The surface that this antibody Fv covers on its target, a nucleotidyltransferase domain-containing protein from Rhodothermales, combines helix, strand and loop. It is largely nonpolar, with acidic side chains at its edges.

Target sequence: MSAAPTSPSDDAPPWPTPDPSHVQAAVRQLVDAFDPLRIVVFGSFAREEMHPSSDLDLLVVLPEVDHKRDAAVAMRRELSDLPVSKDIVVATPEEIEARRESTWHIIARALDDGITVYSKDQDHVRATPAR

Starting heavy-chain and light-chain variable domains: VH: QVQLQQSGTELKKPGASVKISCKATGYTFTYYDIEWIKQRPGHGLEWIGEIDPKDGETNYNENFKGKATFTANTSSNTVYMQLSSLTSEDSAVYYCARGWLDLGFLYWGQGTLVTVSA VL: DIVMTQSQKFMSTSVGDRVSVTCKASQNIKQDLAWYQEKPGQSPKTLIYSASIRFSGVPDRFTGSASGTDFTLTITNVQSEDLAEYFCQQNDGSPLTFGGGTKLEIK

Here is the predicted structure of the unmutated complex.
Amino acid sequence: MSAAPTSPSDDAPPWPTPDPSHVQAAVRQLVDAFDPLRIVVFGSFAREEMHPSSDLDLLVVLPEVDHKRDAAVAMRRELSDLPVSKDIVVATPEEIEARRESTWHIIARALDDGITVYSKDQDHVRATPAR
Amino acid sequence: QVQLQQSGTELKKPGASVKISCKATGYTFTYYDIEWIKQRPGHGLEWIGEIDPKDGETNYNENFKGKATFTANTSSNTVYMQLSSLTSEDSAVYYCARGWLDLGFLYWGQGTLVTVSA
Amino acid sequence: DIVMTQSQKFMSTSVGDRVSVTCKASQNIKQDLAWYQEKPGQSPKTLIYSASIRFSGVPDRFTGSASGTDFTLTITNVQSEDLAEYFCQQNDGSPLTFGGGTKLEIK
């Protein structure tokens, strides 16, 4: 049994690499607390380019929001038990539709490259929350 | 980029067994289930089962219990499916795919043709 | 077992047309439905997951919809490269099950 060097770089942050179990936990907690229409994981997670300093990038779609920054802060607080760095973007269906053709906007990029991991069914009698 | 590379074509006689490999690259192997799917010529697709590479836990379609056995080797990022007691009904293309949540199979291997003939 | 039924085994259409492939579940499967495209000589590729969400890189002329247990893949502005077999698949309950497939031919 060989010993490998175990000393990390002094420049490396201590954050663990986000993984699918962190996504599952985030979805469950956000659905329970905020009843969103949709949750999209995007960025390096969705591109399969995660590394130890990567953020877990989430787009969370609400039917309406008064103050997006306040909503994002509340969501980060809800997820404070998750041991990963998080970046949360809050959007409404109206903003999504307004941004559909804007290739520069983070919402459009998240929808193009991201993976939708939760979608509330609005065409059925009963809502389908997180699994 | 996610890639699932399967082993090559197999020609077998009835009563033999075969072991098909599926090597995963482009992602962390232990993070996702690997699914196995059978497609007979001119037939639809049939789910054989799945394996969690992290702990080796398996879930088999009842129709394939005793026929298919899954294993995983985390050192080589490879899952295996062994089919035992081959008959002509086992002649098919077999796919591995990556599963996650209830999102279906977003990434598929290229398929492995198994032909069983006397 | 949840039975997924694609009632039309073959469909024929022309370039530029609109076509709909249907799939019916034997019970409520929520939105846990995927659509796969299998071109001749190629492995299946994912078009739609969660009933209506396009996978990355899939053209927007492919759309998925659901009404109760009836699921539809709609292809607008059909192209010659859409010659393929289309399968639905439920991921709501074990065993996971597929529809029998619909072969789309382009005239």

Residues are numbered sequentially along each chain, not by an antibody scheme. All structures and outcomes here come from computation, and none from measurement.

At the start, heavy-chain W100 of CDR-H3 lies against target P20, V23, F45 and V117, while heavy-chain R98 forms a salt bridge with target E48. Light-chain Y49 and I53 rest on the target strand at T116. Each design is built from and compared with the reference, the leading sequence at that point, beginning with this one.

## Design 1: Three tyrosines

Heavy-chain Y31M and Y32W with light-chain Y49L are predicted to weaken binding. In the reference, both CDR-H1 tyrosines touch target P20, and framework Y49 hydrogen-bonds to the target's T116 backbone, which a leucine side chain cannot do. The variant has no reliably modelled placement, so its contacts are unknown.

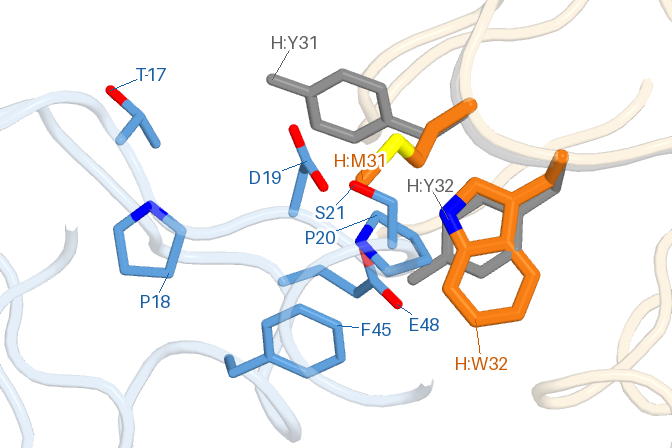
Heavy-chain Y31M and Y32W, overlaid on the earlier pose near target D19 and P20, with old side chains gray, new ones orange and target residues blue. Here and below, any dashes link polar atoms that lie close in one sampled model; the discussion ignores those that don't recur across predictions.

## Design 2: Along CDR-H1

With heavy-chain G26L, Y27H and Y31F, the modelled interaction gets weaker. G26 and Y27 only graze target E48 in the reference, while Y31 lies against target D19 and P20. The new complex is too uncertain to show which mutation matters.

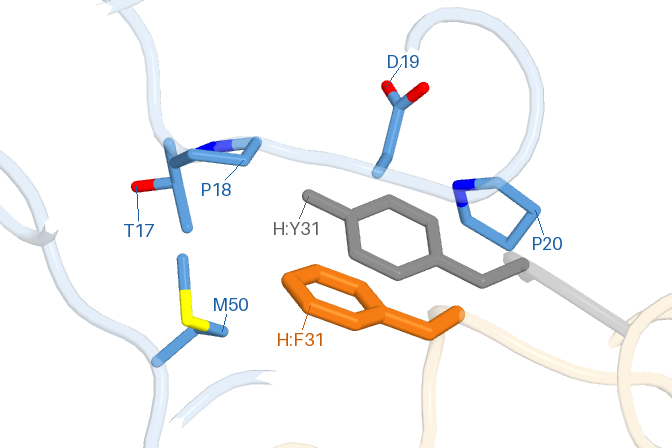
Heavy-chain Y31F beside target P18, D19 and P20.

## Design 3: A lysine in CDR-H1

Heavy-chain Y31K, joined by light-chain D32I and I53F, is predicted to weaken binding. Lysine might complement target D19, but it gives up the flat ring against target P20. Light-chain I53 also has a contact at stake, with target T116, whereas D32 has none. Without a dependable pose the cause stays open, and the starting sequence remains the reference.

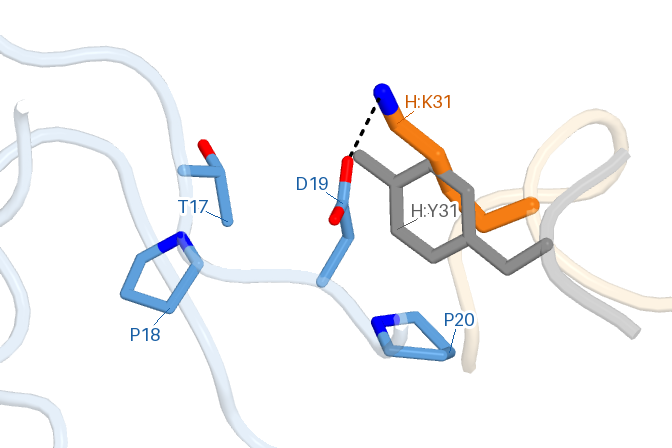
Heavy-chain Y31K near target D19 and P20.

## Design 4: CDR-H3 and two light-chain loops

Heavy-chain W100F with light-chain Q31N and S56R is predicted to strengthen binding. The binder repositions, and the smaller ring keeps target P20, F45 and V117 while releasing V23. Both light-chain positions go from glancing contact to hydrogen bonding: N31 to the backbone of target S119, and R56 to that of target D113, in an acidic area that should suit arginine. Heavy-chain Y31 also gains a hydrogen bond to the target's P18 backbone. The credit cannot be divided, and all three mutations enter the reference.

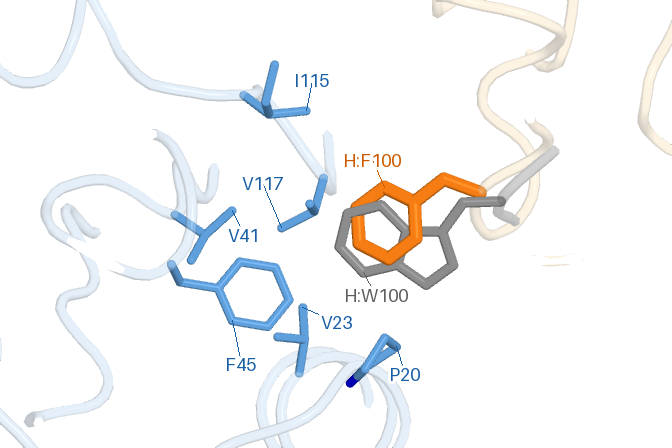
Heavy-chain W100F among target P20, V23, F45 and V117.

## Design 5: Three heavy-chain positions

The modelled interaction gets stronger with heavy-chain D33P, G99K and D102W, and all three are kept. None of the old residues holds a lasting contact, and of the new ones only W102 does, spanning target V23, Q24, V27 and V117. An indole plausibly suits this valine-rich patch better than a carboxylate, which is costly to strip of water. The binder also resettles: heavy-chain F100 leaves target P20 and V117 for V41 and E48, and heavy-chain L101 moves from target Q24 to P20. P33 and K99 may contribute by shaping the loops.

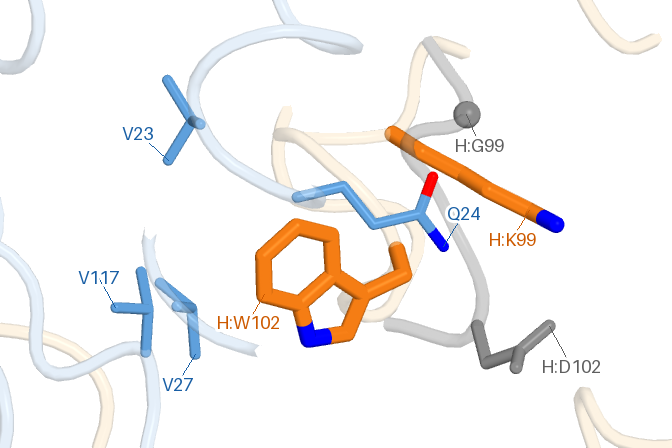
Heavy-chain D102W and G99K near target V23, Q24, V27 and V117, with the old binder overlaid on the new pose.

## Design 6: CDR-H3 and the light-chain framework

Heavy-chain F100I and L101Y with light-chain Y49L are predicted to weaken binding greatly. In the reference, F100 fits among target V41, F45, A46, E48 and I115, and L101 covers target P20, V23, F45 and V117. The new side chains are also hydrophobic but differ in shape, and the tyrosine that bonds to target T116 is gone. Any of these could be responsible, since no trustworthy pose emerges.

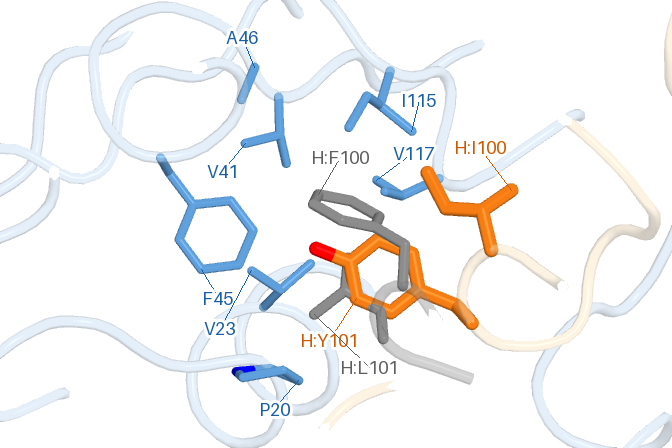
Heavy-chain L101Y and F100I near target V23, F45, I115 and V117.

## Design 7: Tryptophan in CDR-H1

Heavy-chain Y31W alone is predicted to strengthen binding. Tyrosine touches target D19 and P20 and hydrogen-bonds to the P18 backbone. Tryptophan gives up that bond but spreads across target T17, P18, D19, P20 and M50. Prolines sit well against aromatic faces, so the broader ring probably more than repays the lost bond. W31 joins the reference.

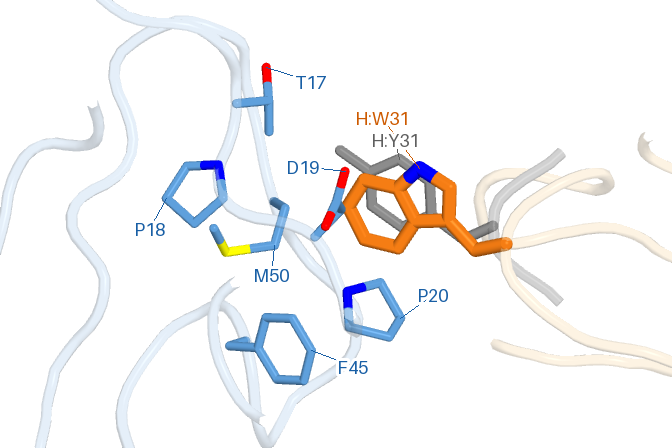
Heavy-chain Y31W against target T17, P18, D19, P20 and M50.

## Design 8: A longer acid in CDR-L1

Light-chain D32E leaves predicted binding essentially unchanged and is not adopted. Aspartate only brushes target R126, and glutamate makes no lasting contact despite its longer reach. Light-chain Y49 also loses its packing against target T116, at no evident net cost.

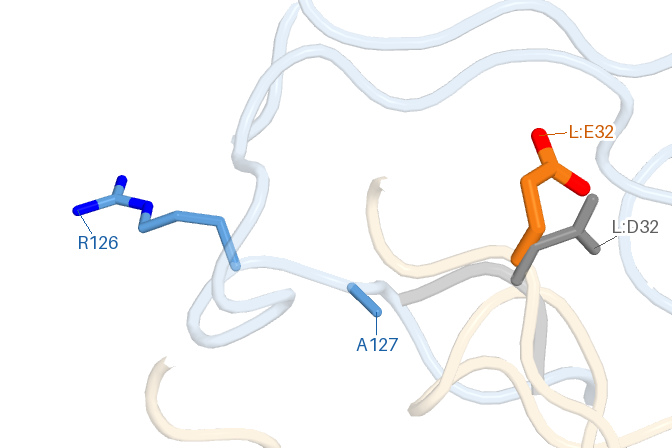
Light-chain D32E near target R126 and A127.

## Design 9: Smaller side chains in three loops

With heavy-chain W31Y and W102F and light-chain R56S, the modelled interaction gets much weaker. Y31 regains its hydrogen bond but loses target T17 and M50. F102 keeps the target helix at V23, Q24 and V27 but falls short of V117 and P129. S56 gives up arginine's hydrogen bonds to the backbone of target A46 and D113, and heavy-chain F100 slips from target V41, F45 and A46. Only position 31 has been tested alone, so the shares of the other mutations are unknown.

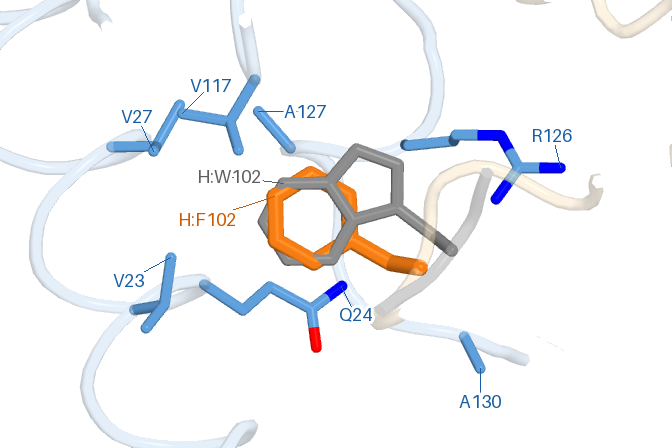
Heavy-chain W102F beside target V23, Q24, V27 and V117.

## Design 10: Charges and a CDR-L2 tyrosine

A large drop in predicted binding follows heavy-chain Y27K and R98N with light-chain S50Y. Neutral N98 loses the salt bridge to target E48, and K27 does not replace it. Y50 trades serine's hydrogen bond to target R126 for contact with target Y118, S119 and Q122. The binder shifts, and heavy-chain F100 leaves target V41, A46 and E48. The new peripheral contacts apparently cannot offset these central losses.

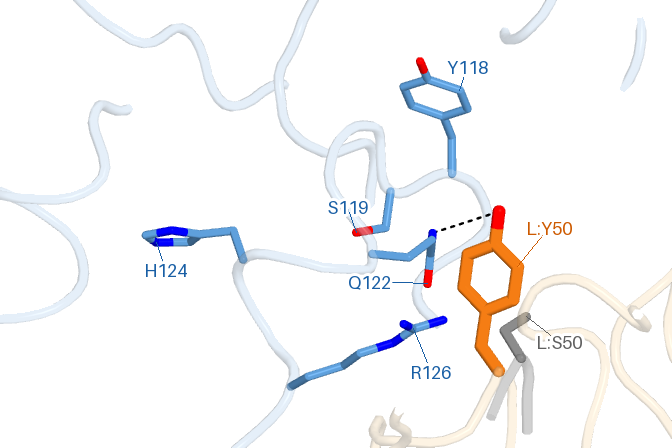
Light-chain S50Y near target Y118, S119, Q122 and R126.

## Design 11: Glutamine in CDR-H1

On its own, heavy-chain W31Q is predicted to weaken binding. Glutamine still touches target D19 and P20 but no longer covers T17, P18 or M50. Together with design 7, this suggests that the loop rewards a broad flat surface more than hydrogen-bonding capacity.

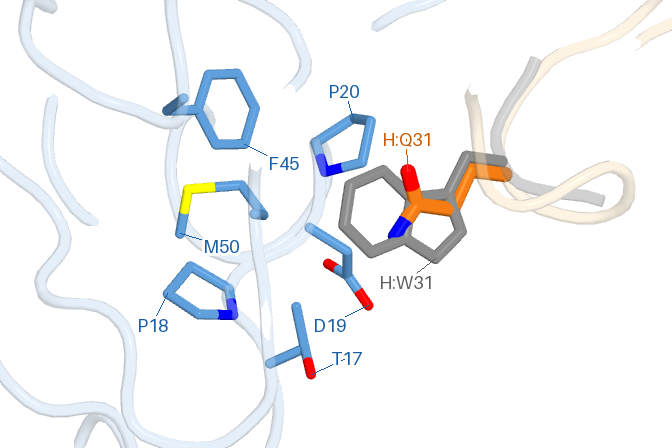
Heavy-chain W31Q beside target T17, P18, D19, P20 and M50.

## Design 12: Two CDR-H3 aromatics and CDR-L2

Heavy-chain W102A and Y107F with light-chain A51L make the modelled interaction weaker. Alanine merely skims target Q24, vacating most of the patch that tryptophan covers. F107 lacks the hydroxyl to continue tyrosine's hydrogen bond to target E48, and L51 adds only a faint touch on target Q122. Either heavy-chain loss could account for the result.

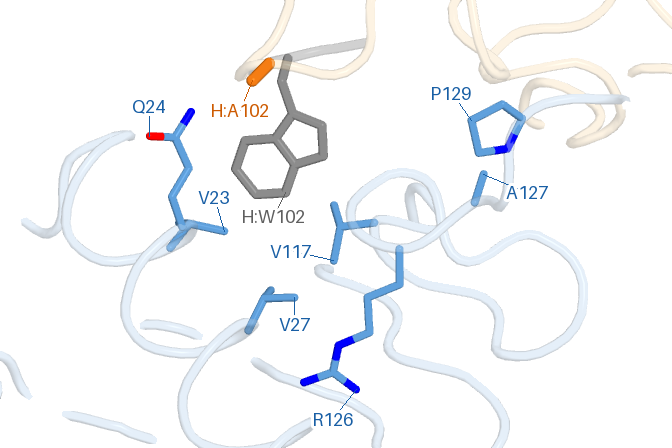
Heavy-chain W102A facing target V23, Q24, V27, V117 and P129.

## Design 13: Aliphatic residues in CDR-H3

Heavy-chain R98L and F100V with light-chain S52R are predicted to weaken binding sharply. Neither L98 nor V100 keeps hold of the target, so the salt bridge to target E48 and the ring contacts around target F45 vanish together. Neighbouring heavy-chain L101 and W102 lose target F45 and V23, respectively. Light-chain R52 gains contact with target D121, seemingly too little to compensate.

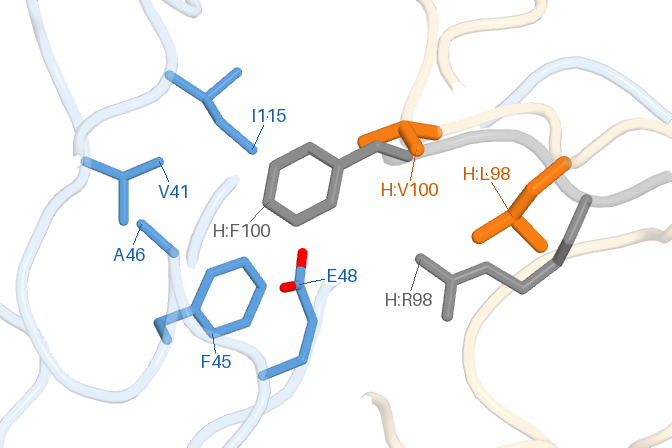
Heavy-chain F100V and R98L near target F45, A46, E48 and I115.

## Design 14: Polar residues in the third loops

Heavy-chain G104N and L106Q with light-chain D92S strengthen the modelled interaction and pass into the reference. None of these positions has a persistent target contact before or after, and heavy-chain W102 even loses target V27. The contacts do not explain the gain.

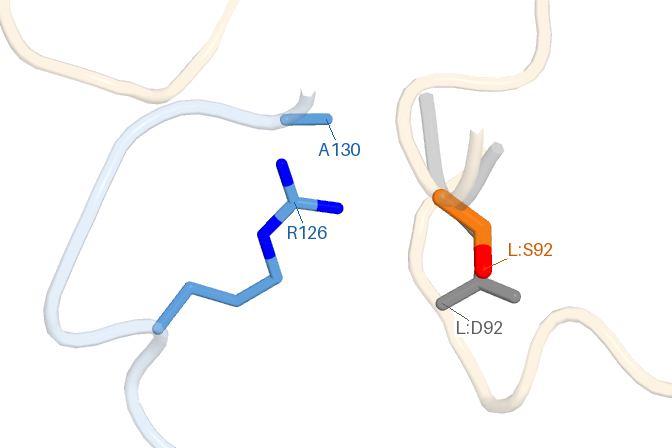
Light-chain D92S near target R126 and A130.

## Design 15: Three light-chain positions

Light-chain F55Y, N91Y and S94T are predicted to strengthen binding, and all are carried forward. Y55 rests against target I115 as phenylalanine does, Y91 drops a marginal contact with target R126, and position 94 stays out of contact. The gains appear elsewhere: heavy-chain W102 recovers target V27 and hydrogen-bonds to the V117 backbone, while light-chain Y49 reaches target I115. The mutations may therefore act indirectly, by adjusting how the loops sit.

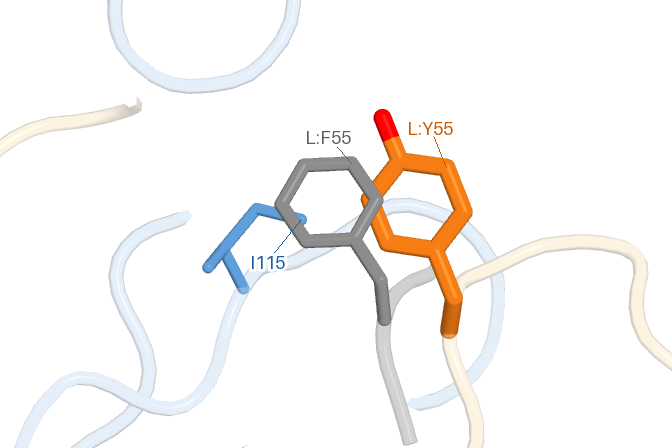
Light-chain F55Y against target I115.

## Design 16: Smaller rings and a CDR-L1 tyrosine

The modelled interaction gets weaker with heavy-chain W31F and W102H and light-chain N28Y. F31 loses target T17. H102 retains only target V117, without the backbone hydrogen bond, and Y28 hardly reaches target D123. As in design 9, smaller rings seem to cover too little, although their separate effects are unresolved.

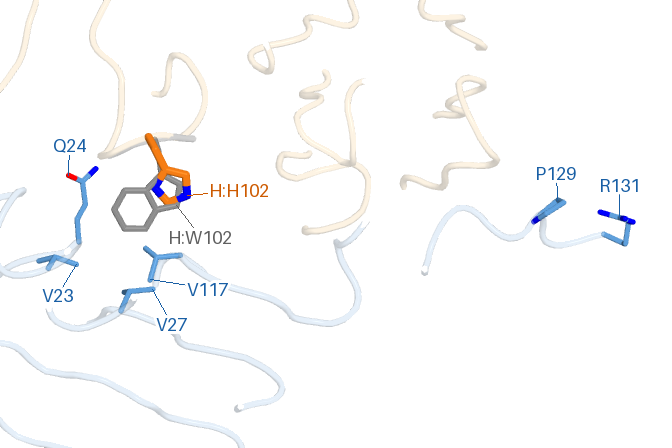
Heavy-chain W102H near target V23, Q24, V27, V117 and P129.

## What the predictions favor

Design 15 is the best overall, with a confidently modelled interface and much stronger predicted binding than the starting Fv.

Final sequences: VH: QVQLQQSGTELKKPGASVKISCKATGYTFTWYPIEWIKQRPGHGLEWIGEIDPKDGETNYNENFKGKATFTANTSSNTVYMQLSSLTSEDSAVYYCARKFLWLNFQYWGQGTLVTVSA VL: DIVMTQSQKFMSTSVGDRVSVTCKASQNIKNDLAWYQEKPGQSPKTLIYSASIRYRGVPDRFTGSASGTDFTLTITNVQSEDLAEYFCQQYSGTPLTFGGGTKLEIK

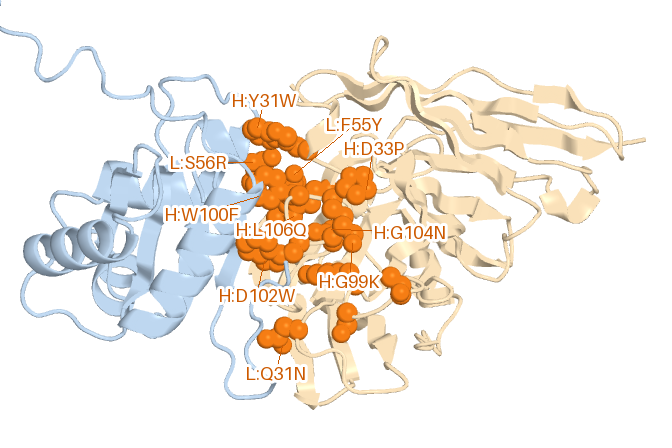
The final complex, with the target pale blue, the binder pale orange and side chains that differ from the start as orange spheres.

The predictions favor large nonpolar surfaces bordered by hydrogen bonds. The clearest preference, supported by single mutations, is tryptophan at heavy-chain 31 over the target loop from T17 to P20. Combined mutations point to another tryptophan at heavy-chain 102, bridging target V23, V27 and V117, with phenylalanine at 100 and leucine at 101 against target F45.

Around this core, the favored designs keep heavy-chain R98 and Y107 as charged and hydroxyl-bearing partners for target E48. They use light-chain Y49 and R56 to bond to the target backbone at T116, A46 and D113, and a light-chain aromatic at 55 against target I115.

The predictions argue against shrinking either tryptophan, making heavy-chain 100 aliphatic, or removing the charge at heavy-chain 98 or the tyrosine at light-chain 49, although most of these were tried only in combination. New contacts near target D121 and Q122 do not make up for predicted losses at the core.